# Mutating a minibinder against a PepSY-like protein

The target is a putative beta-lactamase-inhibitor-like, PepSY-like domain-containing protein from Flavobacteriaceae.

Target sequence: MKLIKRFVLSIMTMSLLLACQSETKGQTPEAVKKSFKSKYPNESDPDWRKDKNGNFESHFKKDGEHYRADFAPNGEWIETESNIKKKELPKAILKVLEADFEDIKIVEIEKVDHATKGTFYDVEIKIDGKKKDLEFSSDGKRIN

Starting minibinder sequence: MENMTLEELDKELVYLNFFLRRYRRDGYGSRAEYLYRKRLFRRLLRHRNEVFPGMDEMPPEDYLGDDEDDDEEEQ

Folding the sequences together gives this model.
Amino acid sequence: MKLIKRFVLSIMTMSLLLACQSETKGQTPEAVKKSFKSKYPNESDPDWRKDKNGNFESHFKKDGEHYRADFAPNGEWIETESNIKKKELPKAILKVLEADFEDIKIVEIEKVDHATKGTFYDVEIKIDGKKKDLEFSSDGKRIN
Amino acid sequence: MENMTLEELDKELVYLNFFLRRYRRDGYGSRAEYLYRKRLFRRLLRHRNEVFPGMDEMPPEDYLGDDEDDDEEEQ
Repeated sequence: MKLIKRFVLSIMTMSLLLACQSETKGQTPEAVKKSFKSKYPNESDPDWRKDKNGNFESHFKKDGEHYRADFAPNGEWIETESNIKKKELPKAILKVLEADFEDIKIVEIEKVDHATKGTFYDVEIKIDGKKKDLEFSSDGKRIN
Repeated sequence: MENMTLEELDKELVYLNFFLRRYRRDGYGSRAEYLYRKRLFRRLLRHRNEVFPGMDEMPPEDYLGDDEDDDEEEQ
């Protein structure tokens, strides 16, 4: 009887550690934490969130910019997105914006490093009172 | 919401902004979730401006416009 209670207690303790995942909400798999640490060795303790597709978002601030780096449950990196300043936007993109649009206001710029799509830039502009999202590759080629 | 510090408020605004842009860029989430989070973002930003006036904002164009200016209905 006491040996059976010890095994049940050990199983309950293991189950309580797994159930503590729900208490800590969105406990991130070790494979994901390892991949984050490998990719961002100088960053610790990002804010983790689980998305609706079962992937994991790490939210952190680096050099005054906000980042979101996304990982599959097995640790595979999917993409990293950051807000950047206008001075960090490739000049080829600025040239296209000046050539193709009059009286634009750049509202926000996101740099996206995507595992399969490569690097691209999502530029939100305001023109005639309406916001529009424009996607460019680094060489200024419009993607959307 | 009424007891949020500026740091907590700005953190939530950043999270919401990433979500809203992900919906617009990638179609992530549902239209109902997008509209809910957009309304929440506007409410939190308005609250920030009321409680912490004169603080720097990002982006300089806030998201307080009504749906008619920033939101096109998809068919």

All structures and mutation effects here come from computation, not from laboratory measurement.

1. What does V14W do in the binder's first helix? Predicted affinity decreases sharply. The original valine rests against target H66, whereas the tryptophan variant cannot be placed on the target with confidence. The large indole ring may need more room than this spot offers.

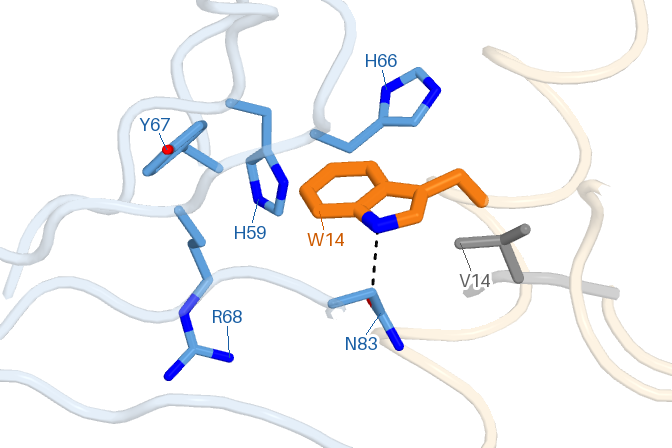
V14W near target H59, H66, Y67, R68 and N83, with the old side chain gray, the new one orange and target residues blue. In every panel, a dashed line is a polar contact in that particular model; the description keeps to bonds found in a majority of the models.

2. How does K11R+R21I fare, also in the first helix? It underperforms in silico, and its binding mode is uncertain. In the parent, the starting design, K11 pairs with target D47, and R21 forms salt bridges to target E108, E110, D122 and E124. Arginine preserves the charge at 11, so putting a hydrocarbon into that acidic cluster is the likelier problem, though neither mutation is isolated.

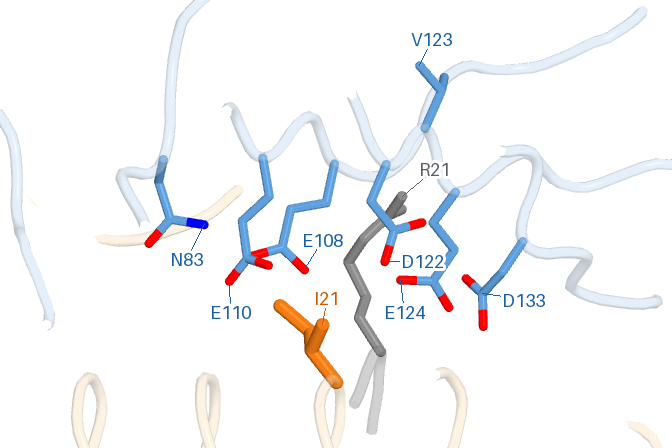
R21I near target E108, E110, D122 and E124.

3. What about V14T? It is predicted to impair binding, though less than tryptophan. Threonine has nearly the shape of valine, with a hydroxyl replacing a methyl, yet no reliable complex emerges. The contact with target H66 seems to depend on nonpolar character as well as size.

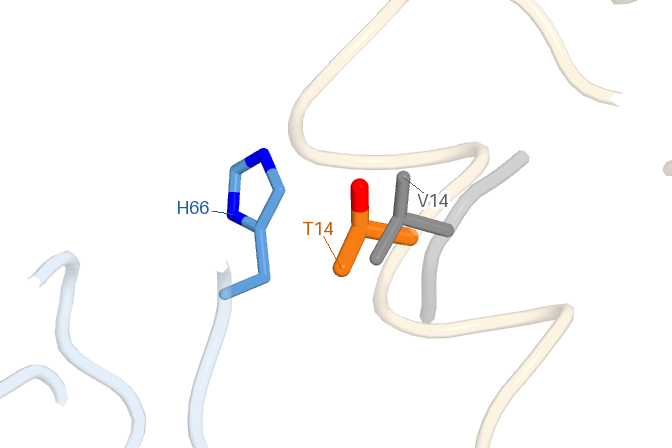
V14T beside target H66.

4. What happens with F18N+R21N? Predicted affinity falls steeply, leaving no trustworthy model of the complex. The parent's F18 lies across target H66, Y67, R68 and E81, while R21 reaches into the acidic cluster. Short, neutral asparagines supply neither a broad ring nor a positive charge, and either loss could matter.

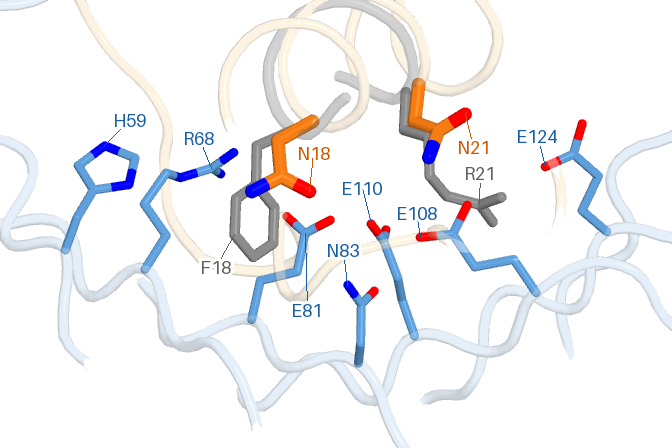
F18N+R21N overlaid on the parent's pose, near target R68, E81, E108 and E110.

5. And Y15R+L20R, further along the same helix? This pair is predicted to improve binding greatly and becomes the parent. R15 keeps the tyrosine's contacts with target R49 and H59, despite sharing the charge of R49. L20 had no stable partner, but R20 forms a salt bridge with target E124, while sitting near target K131. Binder F18 now also touches target N83, and binder R21 settles against target E124 but loses its salt bridge to E110. The new charge pair at 20 is a plausible source of the gain, but the mutations are not separated.

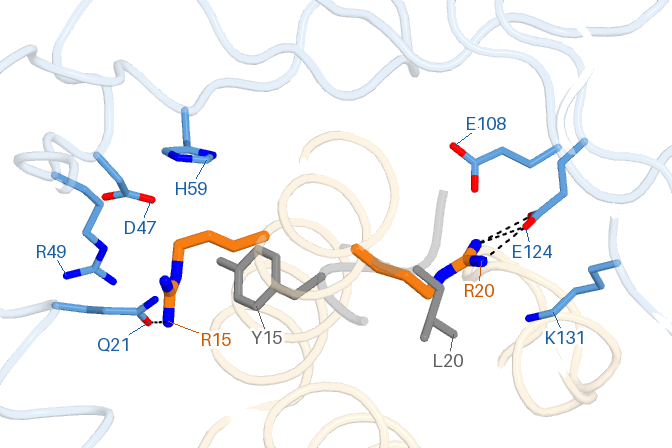
Y15R+L20R near target R49, H59, E124 and K131.

6. How does V14Q compare with the new parent? It is predicted to be very harmful. Valine's contact with target H66 gives way to an uncertain binding mode. Glutamine is both longer and more polar, which fits the inference that this site prefers a compact, nonpolar side chain.

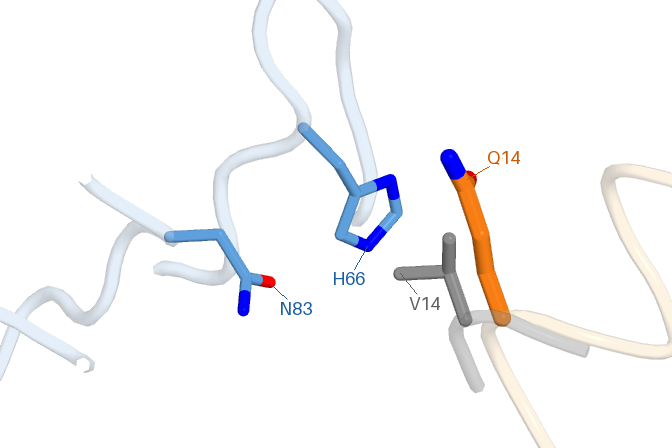
V14Q near target H66 and N83.

7. Does E68N, in the binder's acidic tail, make a difference? It is predicted to be harmless but no help, so the parent stays. Neither glutamate nor asparagine holds a lasting target contact in these models, which probably explains why the charge is dispensable here.

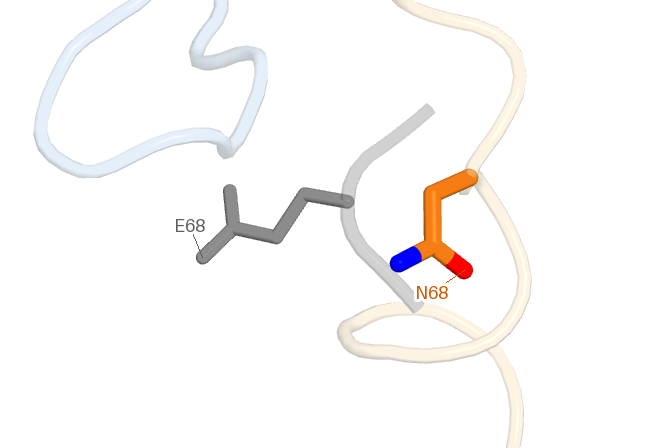
E68N with the old binder overlaid on the new pose and no target residue close enough to draw.

8. What is the effect of R24H+D62Y, spanning the first and third helices? The variant underperforms badly in silico, and its placement is unresolved. In the parent, R24 makes a salt bridge with target D133, and D62 makes one with target K105. Mostly neutral histidine and uncharged tyrosine would give up these pairings, though their shares of the loss are unknown.

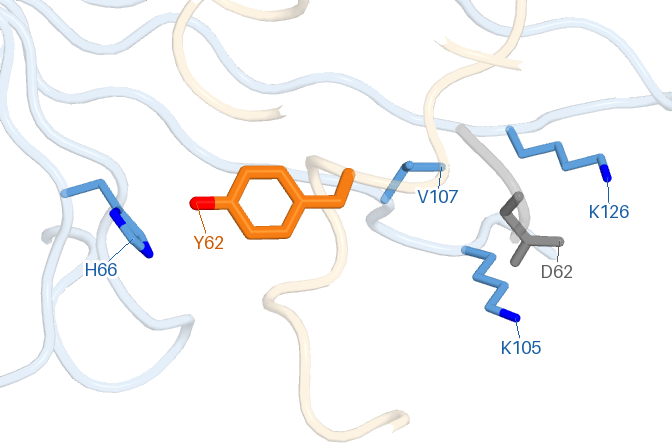
D62Y overlaid on the parent's pose, near target K105, V107 and K126.

9. Where does F18D+L64Q lead? Predicted affinity decreases a great deal, with no dependable pose. L64, in the third helix, only grazes target K131, whereas F18 covers a wide patch that includes target E81 and E110. Aspartate would strip away that coverage and put a negative charge beside those glutamates, making F18D the stronger suspect.

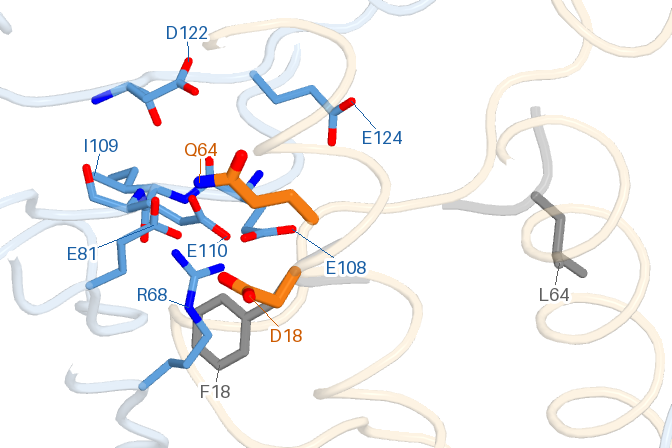
F18D+L64Q overlaid on the parent's pose, near target R68, E81, E108 and E110.

10. What does Y28P do in the loop after the first helix? It is predicted to impair binding severely. Y28 leans on target D51 and K52 and hydrogen-bonds to the K52 backbone, while the proline variant has no clear docking position. The cause could be the lost contacts or proline's restriction of the loop backbone.

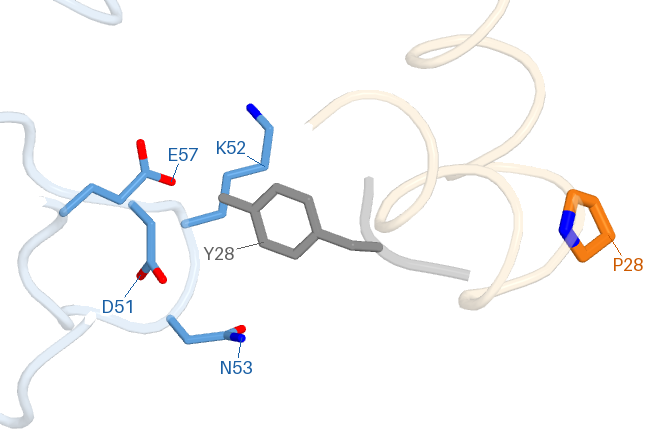
Y28P overlaid on the parent's pose, near target D51, K52, N53 and E57.

11. And Y28S at the same position? Predicted affinity increases, and this variant becomes the parent. Serine keeps none of the tyrosine's steady contacts. Instead, binder R22 trades its salt bridges with target D51 and E57 for target D70 and E79, and binder R25 is no longer close to the like-charged target R68. A small, flexible residue may let these arginines find better partners. Since the ring is dispensable, proline's result probably reflects its backbone constraint.

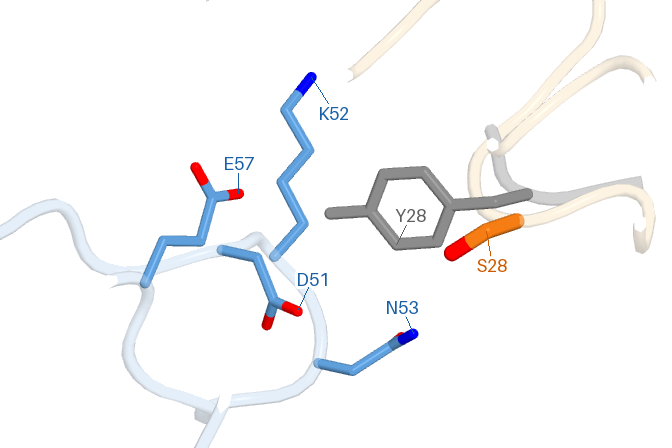
Y28S near target D51, K52, N53 and E57.

12. How does R24Q+D26N perform, near the end of the first helix? It is predicted to be strongly harmful. R24 has a salt bridge to target D133 and a hydrogen bond to the target K131 backbone, but Q24 merely brushes target E124 and D133. N26 removes a like-charge pairing with target E79 and finds no partner. Binder R21 and R25 gain salt bridges, while binder D66 loses its backbone bond to target K131. Losing R24 likely outweighs any electrostatic relief.

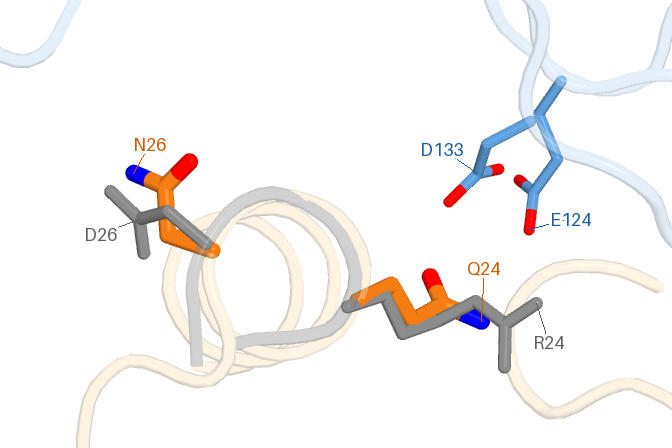
R24Q+D26N near target E124 and D133, with the old binder overlaid on the new pose.

13. What comes of R15Y+F18H? Predicted affinity drops markedly, and the complex becomes uncertain. Tyrosine at 15 already sat against target R49 and H59 in the starting design, so suspicion falls more on histidine, a smaller and more polar ring for the broad patch under F18. The reversion may still contribute.

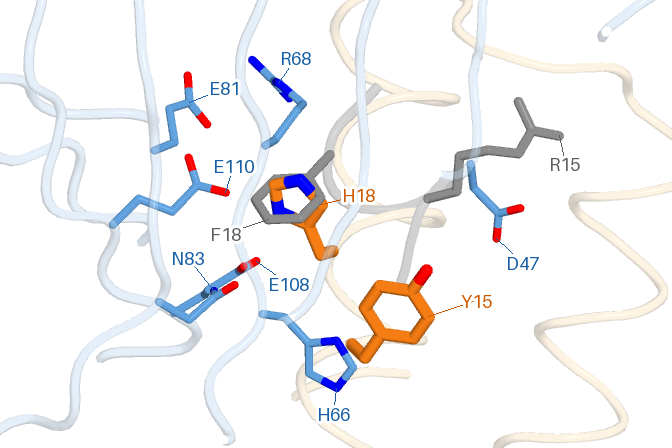
R15Y+F18H near target D47, H66, R68, E81 and N83.

14. Does Y63K, in the third helix, change anything? Predicted affinity is about the same, and the parent is kept. Tyrosine lies against target V107 and E108, whereas lysine forms a salt bridge to E108, and both hydrogen-bond through their backbone to target K131. Binder R24 loses its own bond to the K131 backbone. The new charge pair seems roughly to offset the losses.

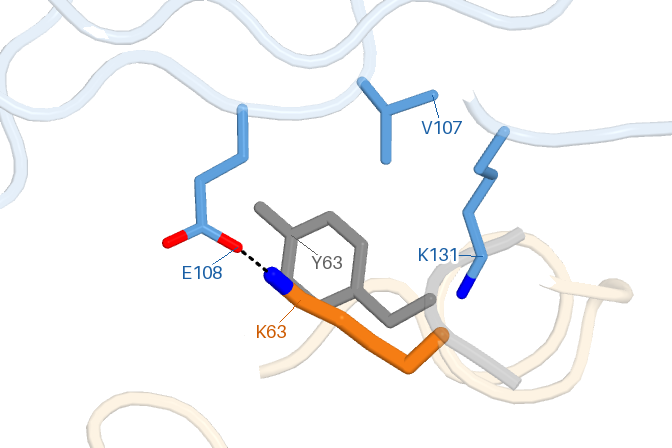
Y63K near target V107, E108 and K131.

15. What about R15N+R25K? This variant falls far short of the parent in silico and has no convincing pose. R15 lies along target R49 and H59, which asparagine may be too short to do. R25 pairs with target E79 and E81 and touches target V112, F120 and E135. Lysine keeps the charge but lacks arginine's flat, multiply hydrogen-bonding tip. Either change could be responsible.

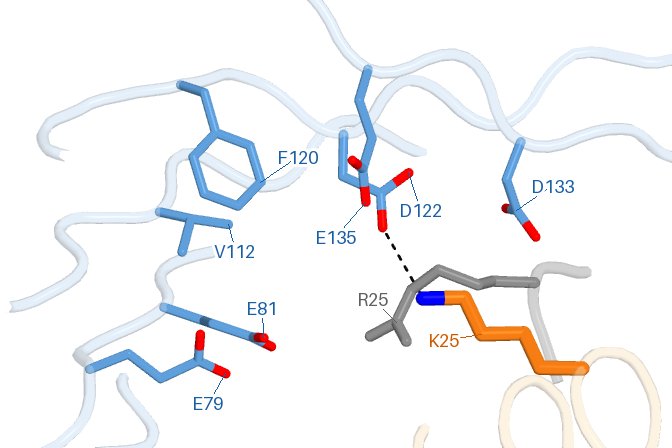
R25K near target E79, E81, V112, F120 and E135.

16. How does R21Y+R24D fare? It is predicted to weaken binding greatly, and where it docks is unclear. In the parent, R21 forms salt bridges with target E108, D122 and D133, and R24 also pairs with D133. Neutralizing one arginine and reversing the other's charge probably turns attraction into repulsion on this acidic surface.

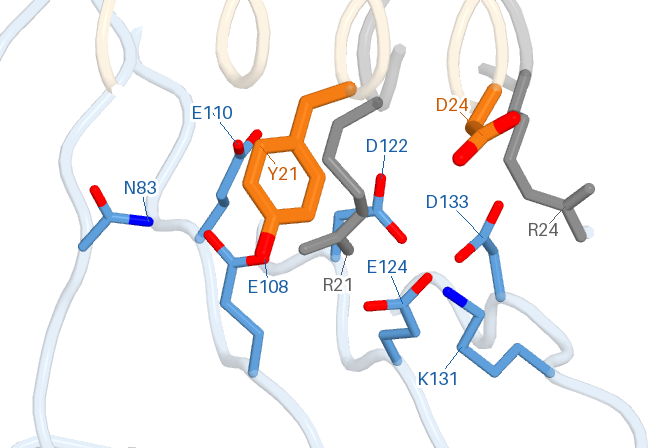
R21Y+R24D overlaid on the parent's pose, near target E108, D122, E124 and D133.

17. What do E61D+D66E do in the third helix and tail? They outperform the parent in silico and are carried forward. E61 had no regular partner, but the backbone of D61 hydrogen-bonds to target K126. E66 retains the backbone-to-backbone bond with target K131. Binder R21, E57 and D62 gain contacts with target E108, H66 and K105, respectively, while binder E12 loses its salt bridge to target R49 and D62 its backbone bond to target K131. With charge unchanged, a subtle repositioning may be at work, but the contacts single out neither mutation.

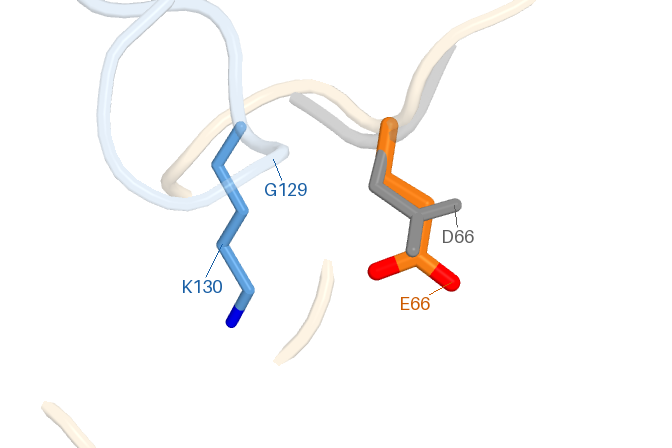
D66E near target G129 and K130.

18. What follows from R21S+E66N? Predicted affinity decreases heavily, and the binder shifts on the target. Serine hydrogen-bonds to target E108 and E110 but cannot reproduce arginine's salt bridges to E108, D122 and D133. N66 loses the backbone bond with target K131. Binder R20 picks up target E108 and binder E12 regains target R49, but binder F18 slips off target N83. The missing arginine is a likely cause, though the tail change may add to it.

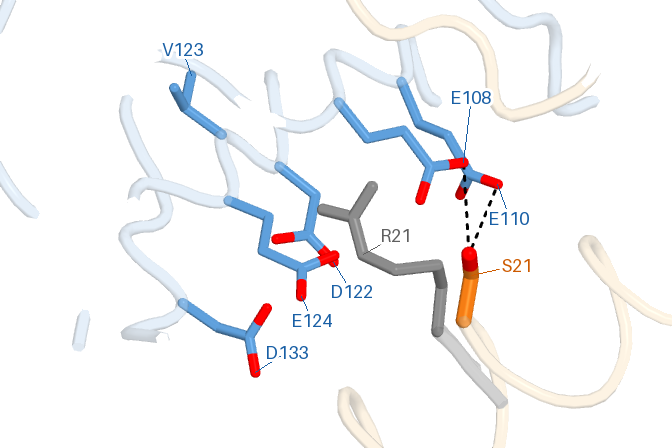
R21S near target E108, E110, D122, E124 and D133.

19. And F18L+D67A? The pair is predicted to be highly detrimental, with no well-defined complex. Leucine is hydrophobic but lacks the flat ring that F18 spreads over target H66, Y67, R68 and their neighbors. Alanine removes the tail's D67 salt bridge to target K131, along with a like-charge pairing with target E124. The ring may matter more, but this variant cannot show that.

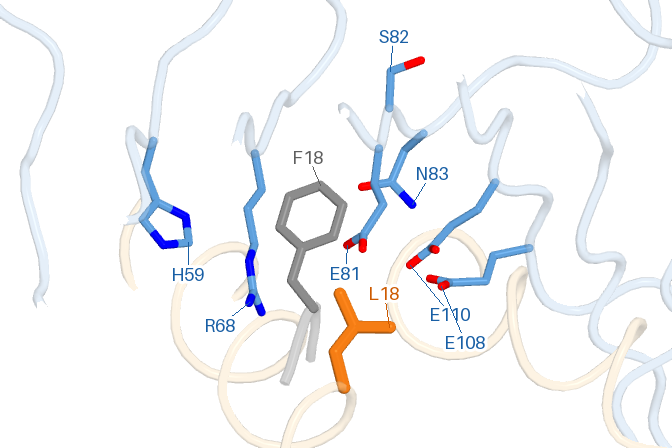
F18L overlaid on the parent's pose, near target H59, R68, E81, N83 and E110.

The best design overall is variant 17, which carries Y15R+L20R+Y28S+E61D+D66E. It is predicted to bind much better than the starting design, and its interface is modelled with confidence.

Final sequence: MENMTLEELDKELVRLNFFRRRYRRDGSGSRAEYLYRKRLFRRLLRHRNEVFPGMDEMPPDDYLGEDEDDDEEEQ

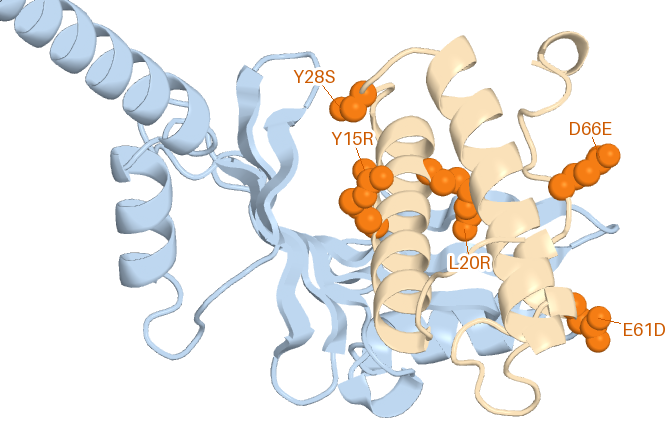
The final complex, with the target pale blue, the binder pale orange and side chains that differ from the start as orange spheres.

The predictions favor a first helix that lays arginines across the target's acidic strands: binder R20 at target E124, R21 at E108, D122 and D133, R24 at D133, and R22 and R25 at E79 and E81. Beside them, they favor a small nonpolar V14 against target H66 and a broad aromatic F18 over target H66, Y67 and R68. Binder position 15 accommodates a long or aromatic side chain along target R49 and H59.

Toward the edges, the models prefer serine to tyrosine or proline at binder position 28 and accept tyrosine or lysine at 63. In the final model, binder D62 pairs with target K105, and the acidic tail meets target K131 and K132, partly through backbone bonds.

The predictions argue against bulky or polar residues at binder position 14 and proline at 28. They also discourage replacing F18, R21 or R24, especially with acids, although those positions were only changed alongside others, so their individual importance remains an inference.